The binder covers a surface of adrenal ferredoxin where a loop of mostly small residues lies beside a helical stretch with both acidic and hydrophobic side chains. The target's sequence is: MCSEDKITVHFINRDGEKLTAKGKIGDSLLDVVIENNLDIDGFGACEGTLACSTCHLIFEDHIYEKLDAITDEENDMLDLAYGLTDRSRLGCQICLTKSMENMTVRVPDAVADARQSVDVGKNS

The binder is a nanobody, which starts as: QVQLQESGGGLVQPGGSLRLSCAASGSTSSINMMGWYRQAPGKQRELVAAILINGKAHYADSVKGRFTISRDNAKNTVYLQMNSLKPEDTAVYYCTAFDQLLAVFYWGQGTQVTVSS

Computed backbone of the complex, before any changes:
Amino acid sequence: MCSEDKITVHFINRDGEKLTAKGKIGDSLLDVVIENNLDIDGFGACEGTLACSTCHLIFEDHIYEKLDAITDEENDMLDLAYGLTDRSRLGCQICLTKSMENMTVRVPDAVADARQSVDVGKNS
Amino acid sequence: QVQLQESGGGLVQPGGSLRLSCAASGSTSSINMMGWYRQAPGKQRELVAAILINGKAHYADSVKGRFTISRDNAKNTVYLQMNSLKPEDTAVYYCTAFDQLLAVFYWGQGTQVTVSS
């Protein structure tokens, strides 16, 4: 066993940029984002309290299948998330394991890019 | 954008009760959570209670059984009923709201709650 028990994780940001980070086994994915100062806009705004879904991440199928069971509290908040998929979890609730080495997680698209009446009003 | 207006803070003796209120105004149609955080001097702020748009409520372990969060949807107002108050409940209490569509987390200005004999 190596001395640090760190693994590498890749985050695909909303703009398609790949952000590579290292985290300790047992750290949450929110911990990884914070400790590595990853530039993911708005991520973890509720500070891991399950009061928001800004730590929403989309996992690879083979990783998702092995994640610990979702709790009722996480599921309640996640069910209200924009961009929900069959592979979605809240990253503040997912702690690193050895099997996650080199996994890639994706930040969901922001709904704010779905333009609405503000810009349409300019056209009139 | 959303403005949050807290009220109801104050000084109370241990064992007493207070009721905090928070009214949300502005573009509130996509708010799916309102809640309360608190921050004591020199400590990190913590979630106290949250109520989701579907009526489900979540509480910090330290306040379960003593605090109750509720929402009046017609008034866009959330309440925190705080019973059996202890000195360790002393903090600034912040109303919060989460806009799911914009992925934005809003904070109020805070209201002081002081529990002291």

All structures and binding effects described here come from computation, and none has been measured. Residues are numbered sequentially along each chain, without an antibody numbering scheme. Each variant makes one substitution in the baseline, the best design so far, and is compared with it.

## L101I

What happens when a CDR3 leucine becomes its isomer? L101I is predicted to be tolerated, with essentially no change. Both side chains rest against the target's V111, suggesting that this hydrophobic contact is indifferent to where the chain branches. The starting design remains the baseline.

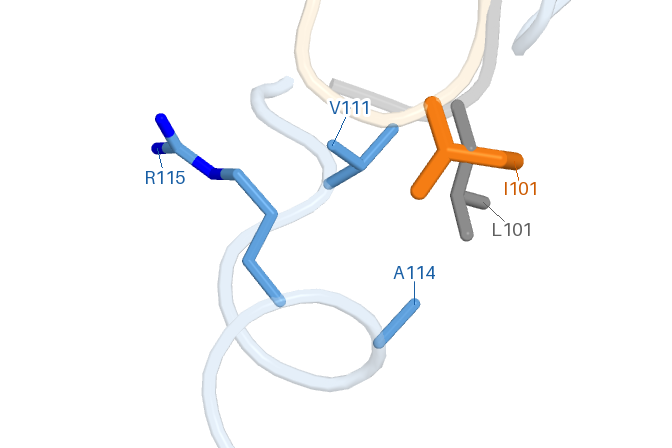
L101I, with the old side chain in gray, the new one in orange, and target residues V111, A114 and R115 in blue. These views use one predicted model apiece and draw its polar contacts as dashes; the description keeps to bonds found in a majority of the models.

## Q100V

How does valine compare with glutamine next door? Q100V is predicted to be advantageous. The glutamine only grazes the target's L80, A81 and Y82, whereas valine settles against A81. A compact, nonpolar side chain probably suits that alanine's methyl group better than a flexible, polar one. Q100V joins the baseline.

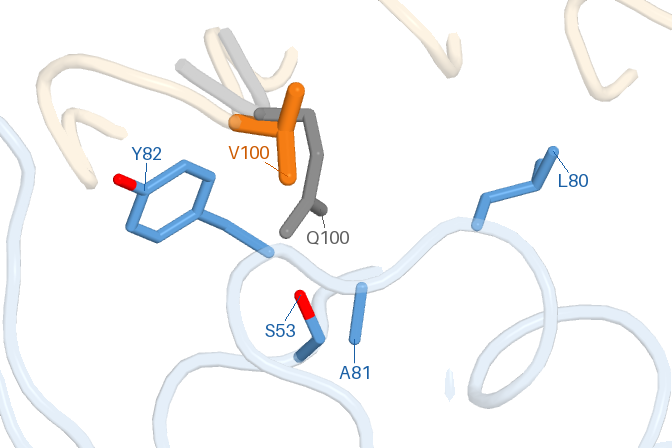
Q100V beside target residues S53, L80, A81 and Y82.

## H58F

What follows from exchanging one ring for another in CDR2? H58F is predicted to be severely damaging. Histidine lies against the target's E73 and D76 and forms a hydrogen bond to D76. The variant cannot be placed reliably on the target, so its contacts are unknown, but phenylalanine has no polar group to offer these acids, which may explain the loss.

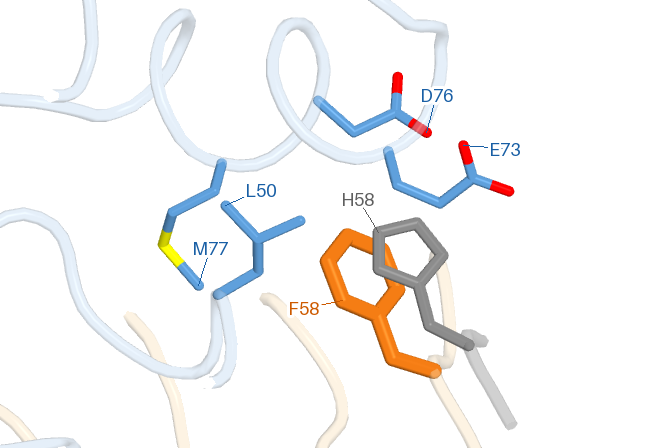
H58F with target residues L50, E73, D76 and M77.

## F105I

How does isoleucine fare in place of this CDR3 phenylalanine? The prediction for F105I is strongly damaging. The ring spans the target's A45, C46, A51 and C52, while isoleucine reaches only the first two. Elsewhere, the target's M77 loses the binder's L52 and gains its F98. The smaller side chain seems unable to cover the whole loop patch.

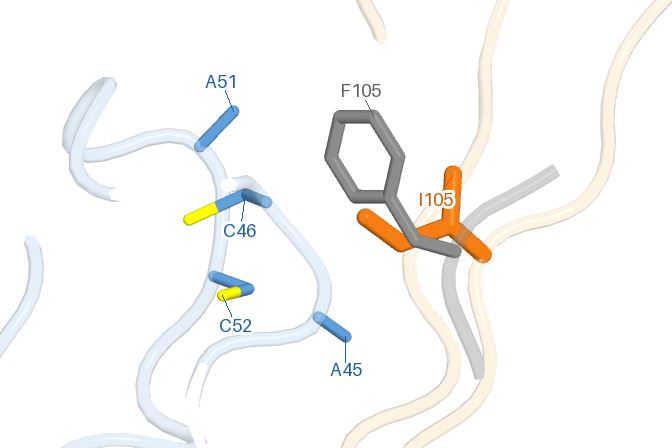
F105I against target residues A45, C46, A51 and C52.

## A103M

What does a longer side chain do at binder position 103? A103M is predicted to be advantageous. This CDR3 alanine scarcely reaches the target's T54, but methionine packs against it, plausibly because its flexible chain fills space that alanine leaves open. The baseline now carries Q100V+A103M.

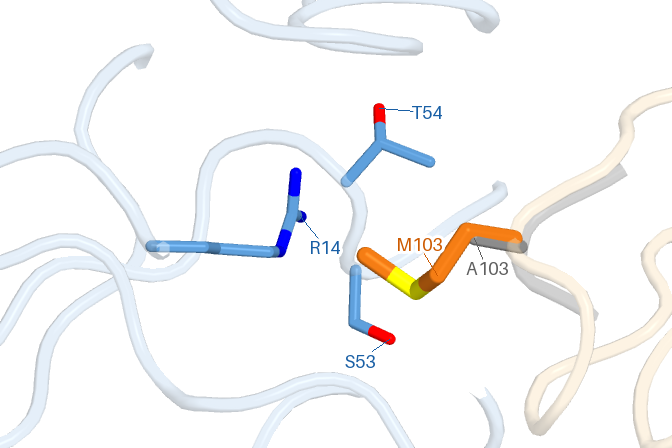
A103M near target residues R14, S53 and T54.

## K56Y

What if a CDR2 lysine becomes tyrosine? K56Y is predicted to be highly damaging. Both residues touch the target's D76, but only lysine forms a salt bridge with it. The binder's framework residue L47 also loses contact with the target's A51. The missing positive charge is the likeliest cause, since a neutral ring cannot balance the aspartate.

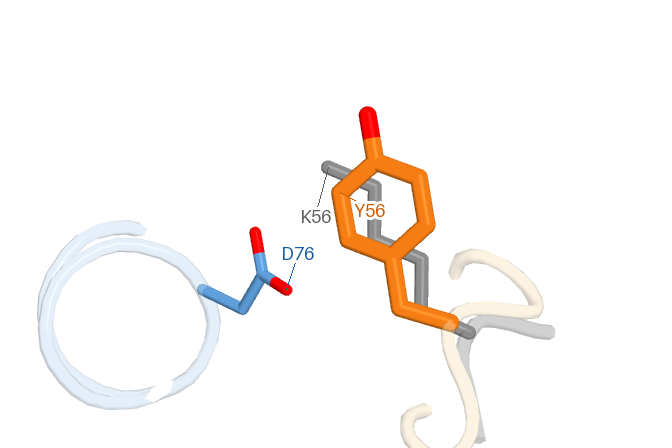
K56Y next to target residue D76.

## F98L

How does leucine compare with phenylalanine at position 98 in CDR3? A severely damaging effect is predicted for F98L. The ring lies along the target's C52, S53 and T54, and no dependable binding arrangement emerges with leucine. A broad, flat face may be what this run of small loop residues needs, although there are no new contacts to confirm that.

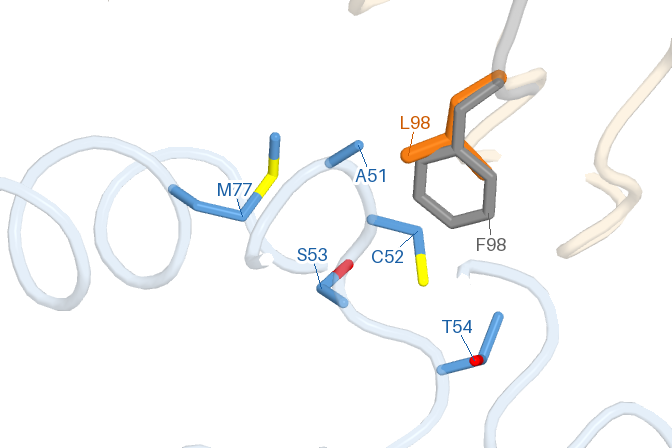
F98L laid onto the earlier design's pose, with target residues A51, C52, S53, T54 and M77.

## F105L

What does leucine do at binder position 105? F105L is predicted to be damaging. Like isoleucine, leucine keeps the target's A45 and C46 but gives up A51 and C52, while the binder's F98 picks up the target's M77. Incomplete coverage of the loop again seems responsible. The contacts do not clearly explain why the penalty is milder than with isoleucine.

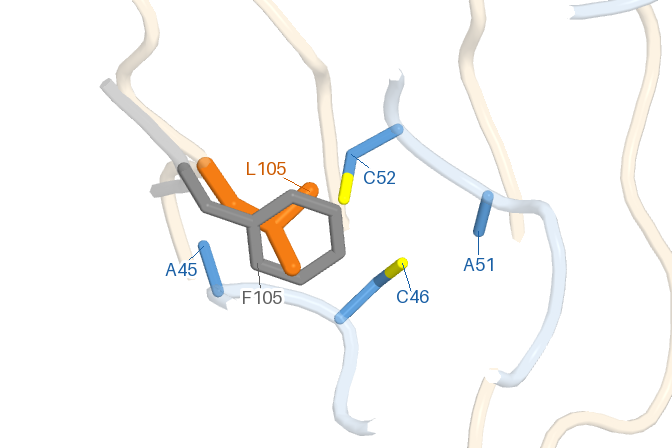
F105L with target residues A45, C46, A51 and C52.

## Y59E

What comes of replacing a CDR2 tyrosine with glutamate? Y59E is predicted to be strongly damaging. Neither residue has a lasting contact with the target, so the contacts do not explain the result. Tyrosine might support the nanobody's local structure, or added negative charge might be unwelcome in a region that faces target acids.

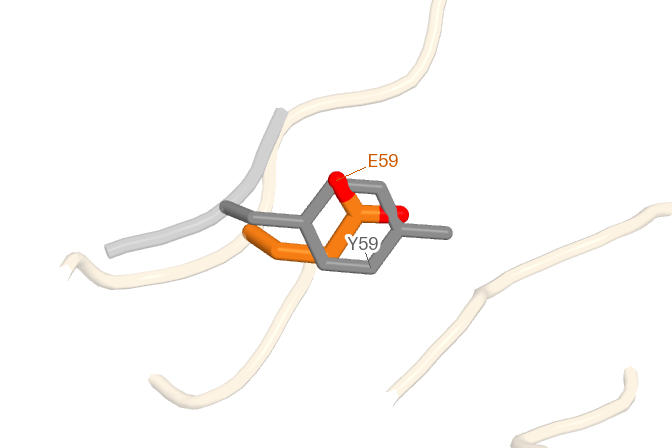
Y59E, with no target residue close enough to be drawn.

## F105D

How does the design respond to aspartate at binder position 105? F105D is predicted to be very damaging. Phenylalanine covers the target's A45, C46, A51 and C52, whereas the variant has no trustworthy placement. Aspartate probably offers too little nonpolar surface, and its charge would be costly to bury against alanines and cysteines.

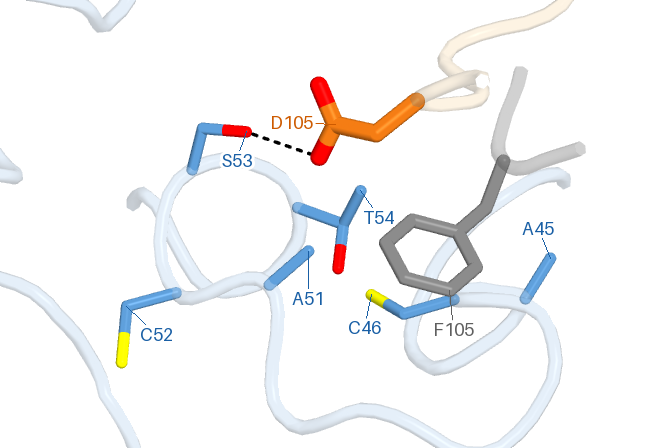
F105D among target residues A45, C46, A51, C52, S53 and T54.

## F98M

What happens with a flexible methionine at binder position 98? The predicted effect of F98M is severely damaging. Methionine retains contact with the target's C52 and T54 but loses S53. Taken with the leucine result, this suggests that hydrophobicity alone is insufficient and that the ring's shape matters.

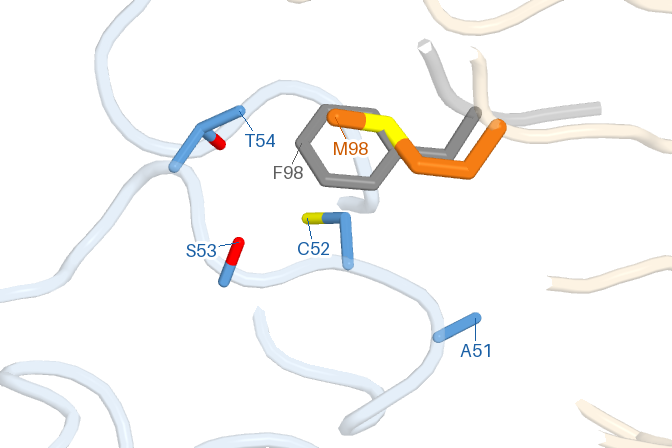
F98M beside target residues A51, C52, S53 and T54.

## F105E

How does glutamate, one carbon longer than aspartate, fare at binder position 105? F105E is also predicted to be highly damaging. The ring that covers the target's A45, C46, A51 and C52 is gone, and the modelled complex becomes uncertain. Extra reach apparently cannot make an acid suit this largely nonpolar patch.

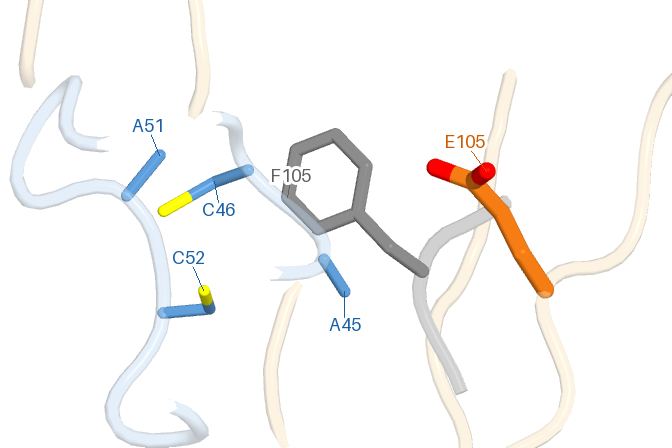
F105E near target residues A45, C46, A51 and C52.

## L101I on the current baseline

What does this substitution do alongside Q100V+A103M? L101I is again predicted to be tolerated, with a neutral effect. In this baseline, leucine touches the target's Y82 as well as V111, and isoleucine preserves both contacts, which probably accounts for the tie. The baseline keeps L101.

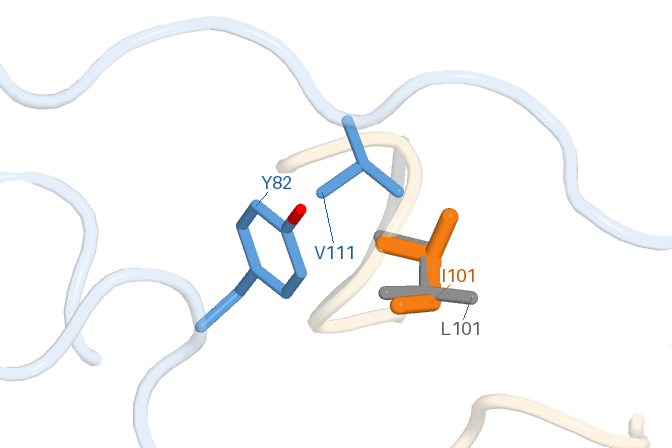
L101I with target residues Y82 and V111.

## I53L

What is the effect of moving a side-chain branch in CDR2? I53L is predicted to be strongly damaging. Isoleucine sits against the target's L80, while the leucine variant yields no reliable complex. Branching close to the backbone may matter for that fit or for the shape of CDR2, but the contacts cannot settle the cause.

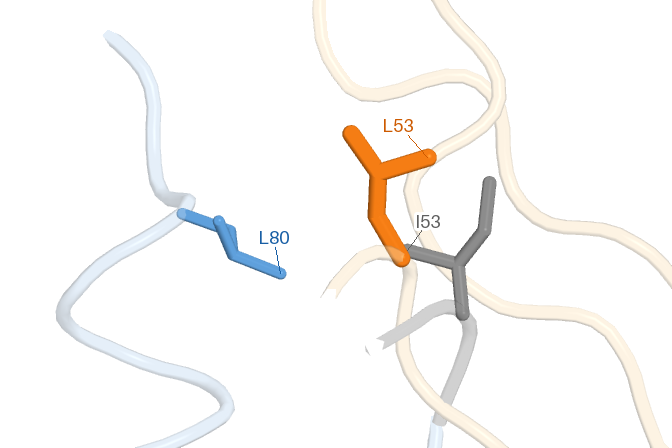
I53L beside target residue L80.

## H58S

How does a small polar residue perform at binder position 58? A very damaging outcome is predicted for H58S. Serine merely brushes the target's E73, and histidine's packing and hydrogen bond with the target's D76 disappear. Since phenylalanine also fares badly, the position appears to need both reach and hydrogen bonding.

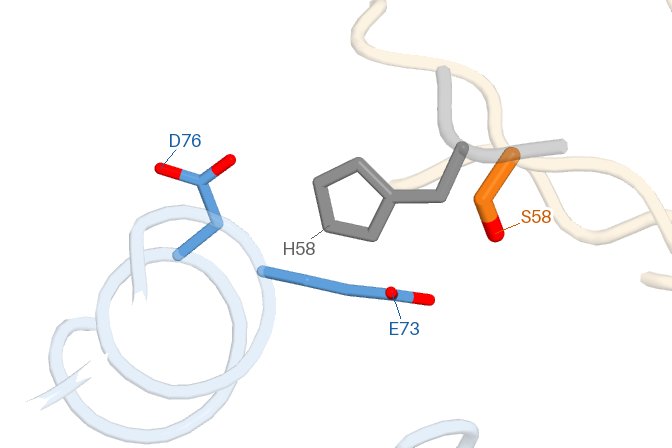
H58S with target residues E73 and D76.

## V100Q

What if binder position 100 returns to glutamine with M103 present? V100Q is predicted to be damaging. Valine's close contact with the target's A81 gives way to glancing contacts with L80, A81 and Y82. This mirrors Q100V and supports the inference that compact nonpolar packing helps here, so V100 stays.

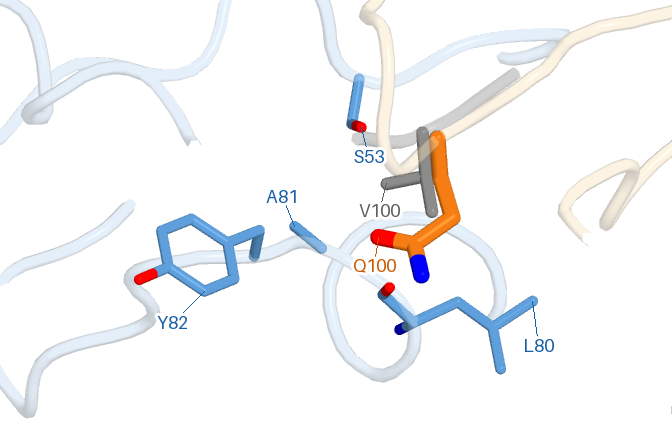
V100Q near target residues S53, L80, A81 and Y82.

## The resulting design

The best design carries Q100V+A103M. It is predicted to bind far better than the starting nanobody, and its interface is modelled with confidence. Its sequence is: QVQLQESGGGLVQPGGSLRLSCAASGSTSSINMMGWYRQAPGKQRELVAAILINGKAHYADSVKGRFTISRDNAKNTVYLQMNSLKPEDTAVYYCTAFDVLLMVFYWGQGTQVTVSS

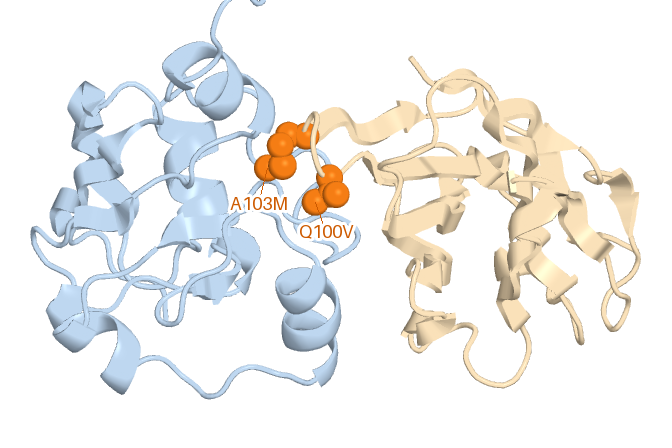
The whole final complex, with the target in pale blue, the binder in pale orange, and the Q100V+A103M side chains as orange spheres.

## What this target wants from a binder

Over the target's loop from A45 to T54, the predictions favor aromatic rings at binder positions 98 and 105, with a long methionine at 103 reaching T54. The binder's framework also meets this loop, although no variant tests it: Y37 forms hydrogen bonds to the target's T49 and C46 backbone, R45 pairs with the target's E47, and L47 rests on its T49 and A51.

Along the target's helical stretch, they favor a positive lysine at binder position 56 and a hydrogen-bonding histidine at 58, both engaging D76, with isoleucine at 53 against L80. A compact valine at binder position 100 suits the target's A81, while 101 accepts either leucine or isoleucine.

The predictions argue against replacing either phenylalanine with an aliphatic chain, putting an acid at binder position 105 or 59, giving up the polar bonds to the target's D76, or treating leucine as equivalent to isoleucine at binder position 53. Both predicted gains come from keeping the established contacts and adding nonpolar packing where CDR3 only skims the target.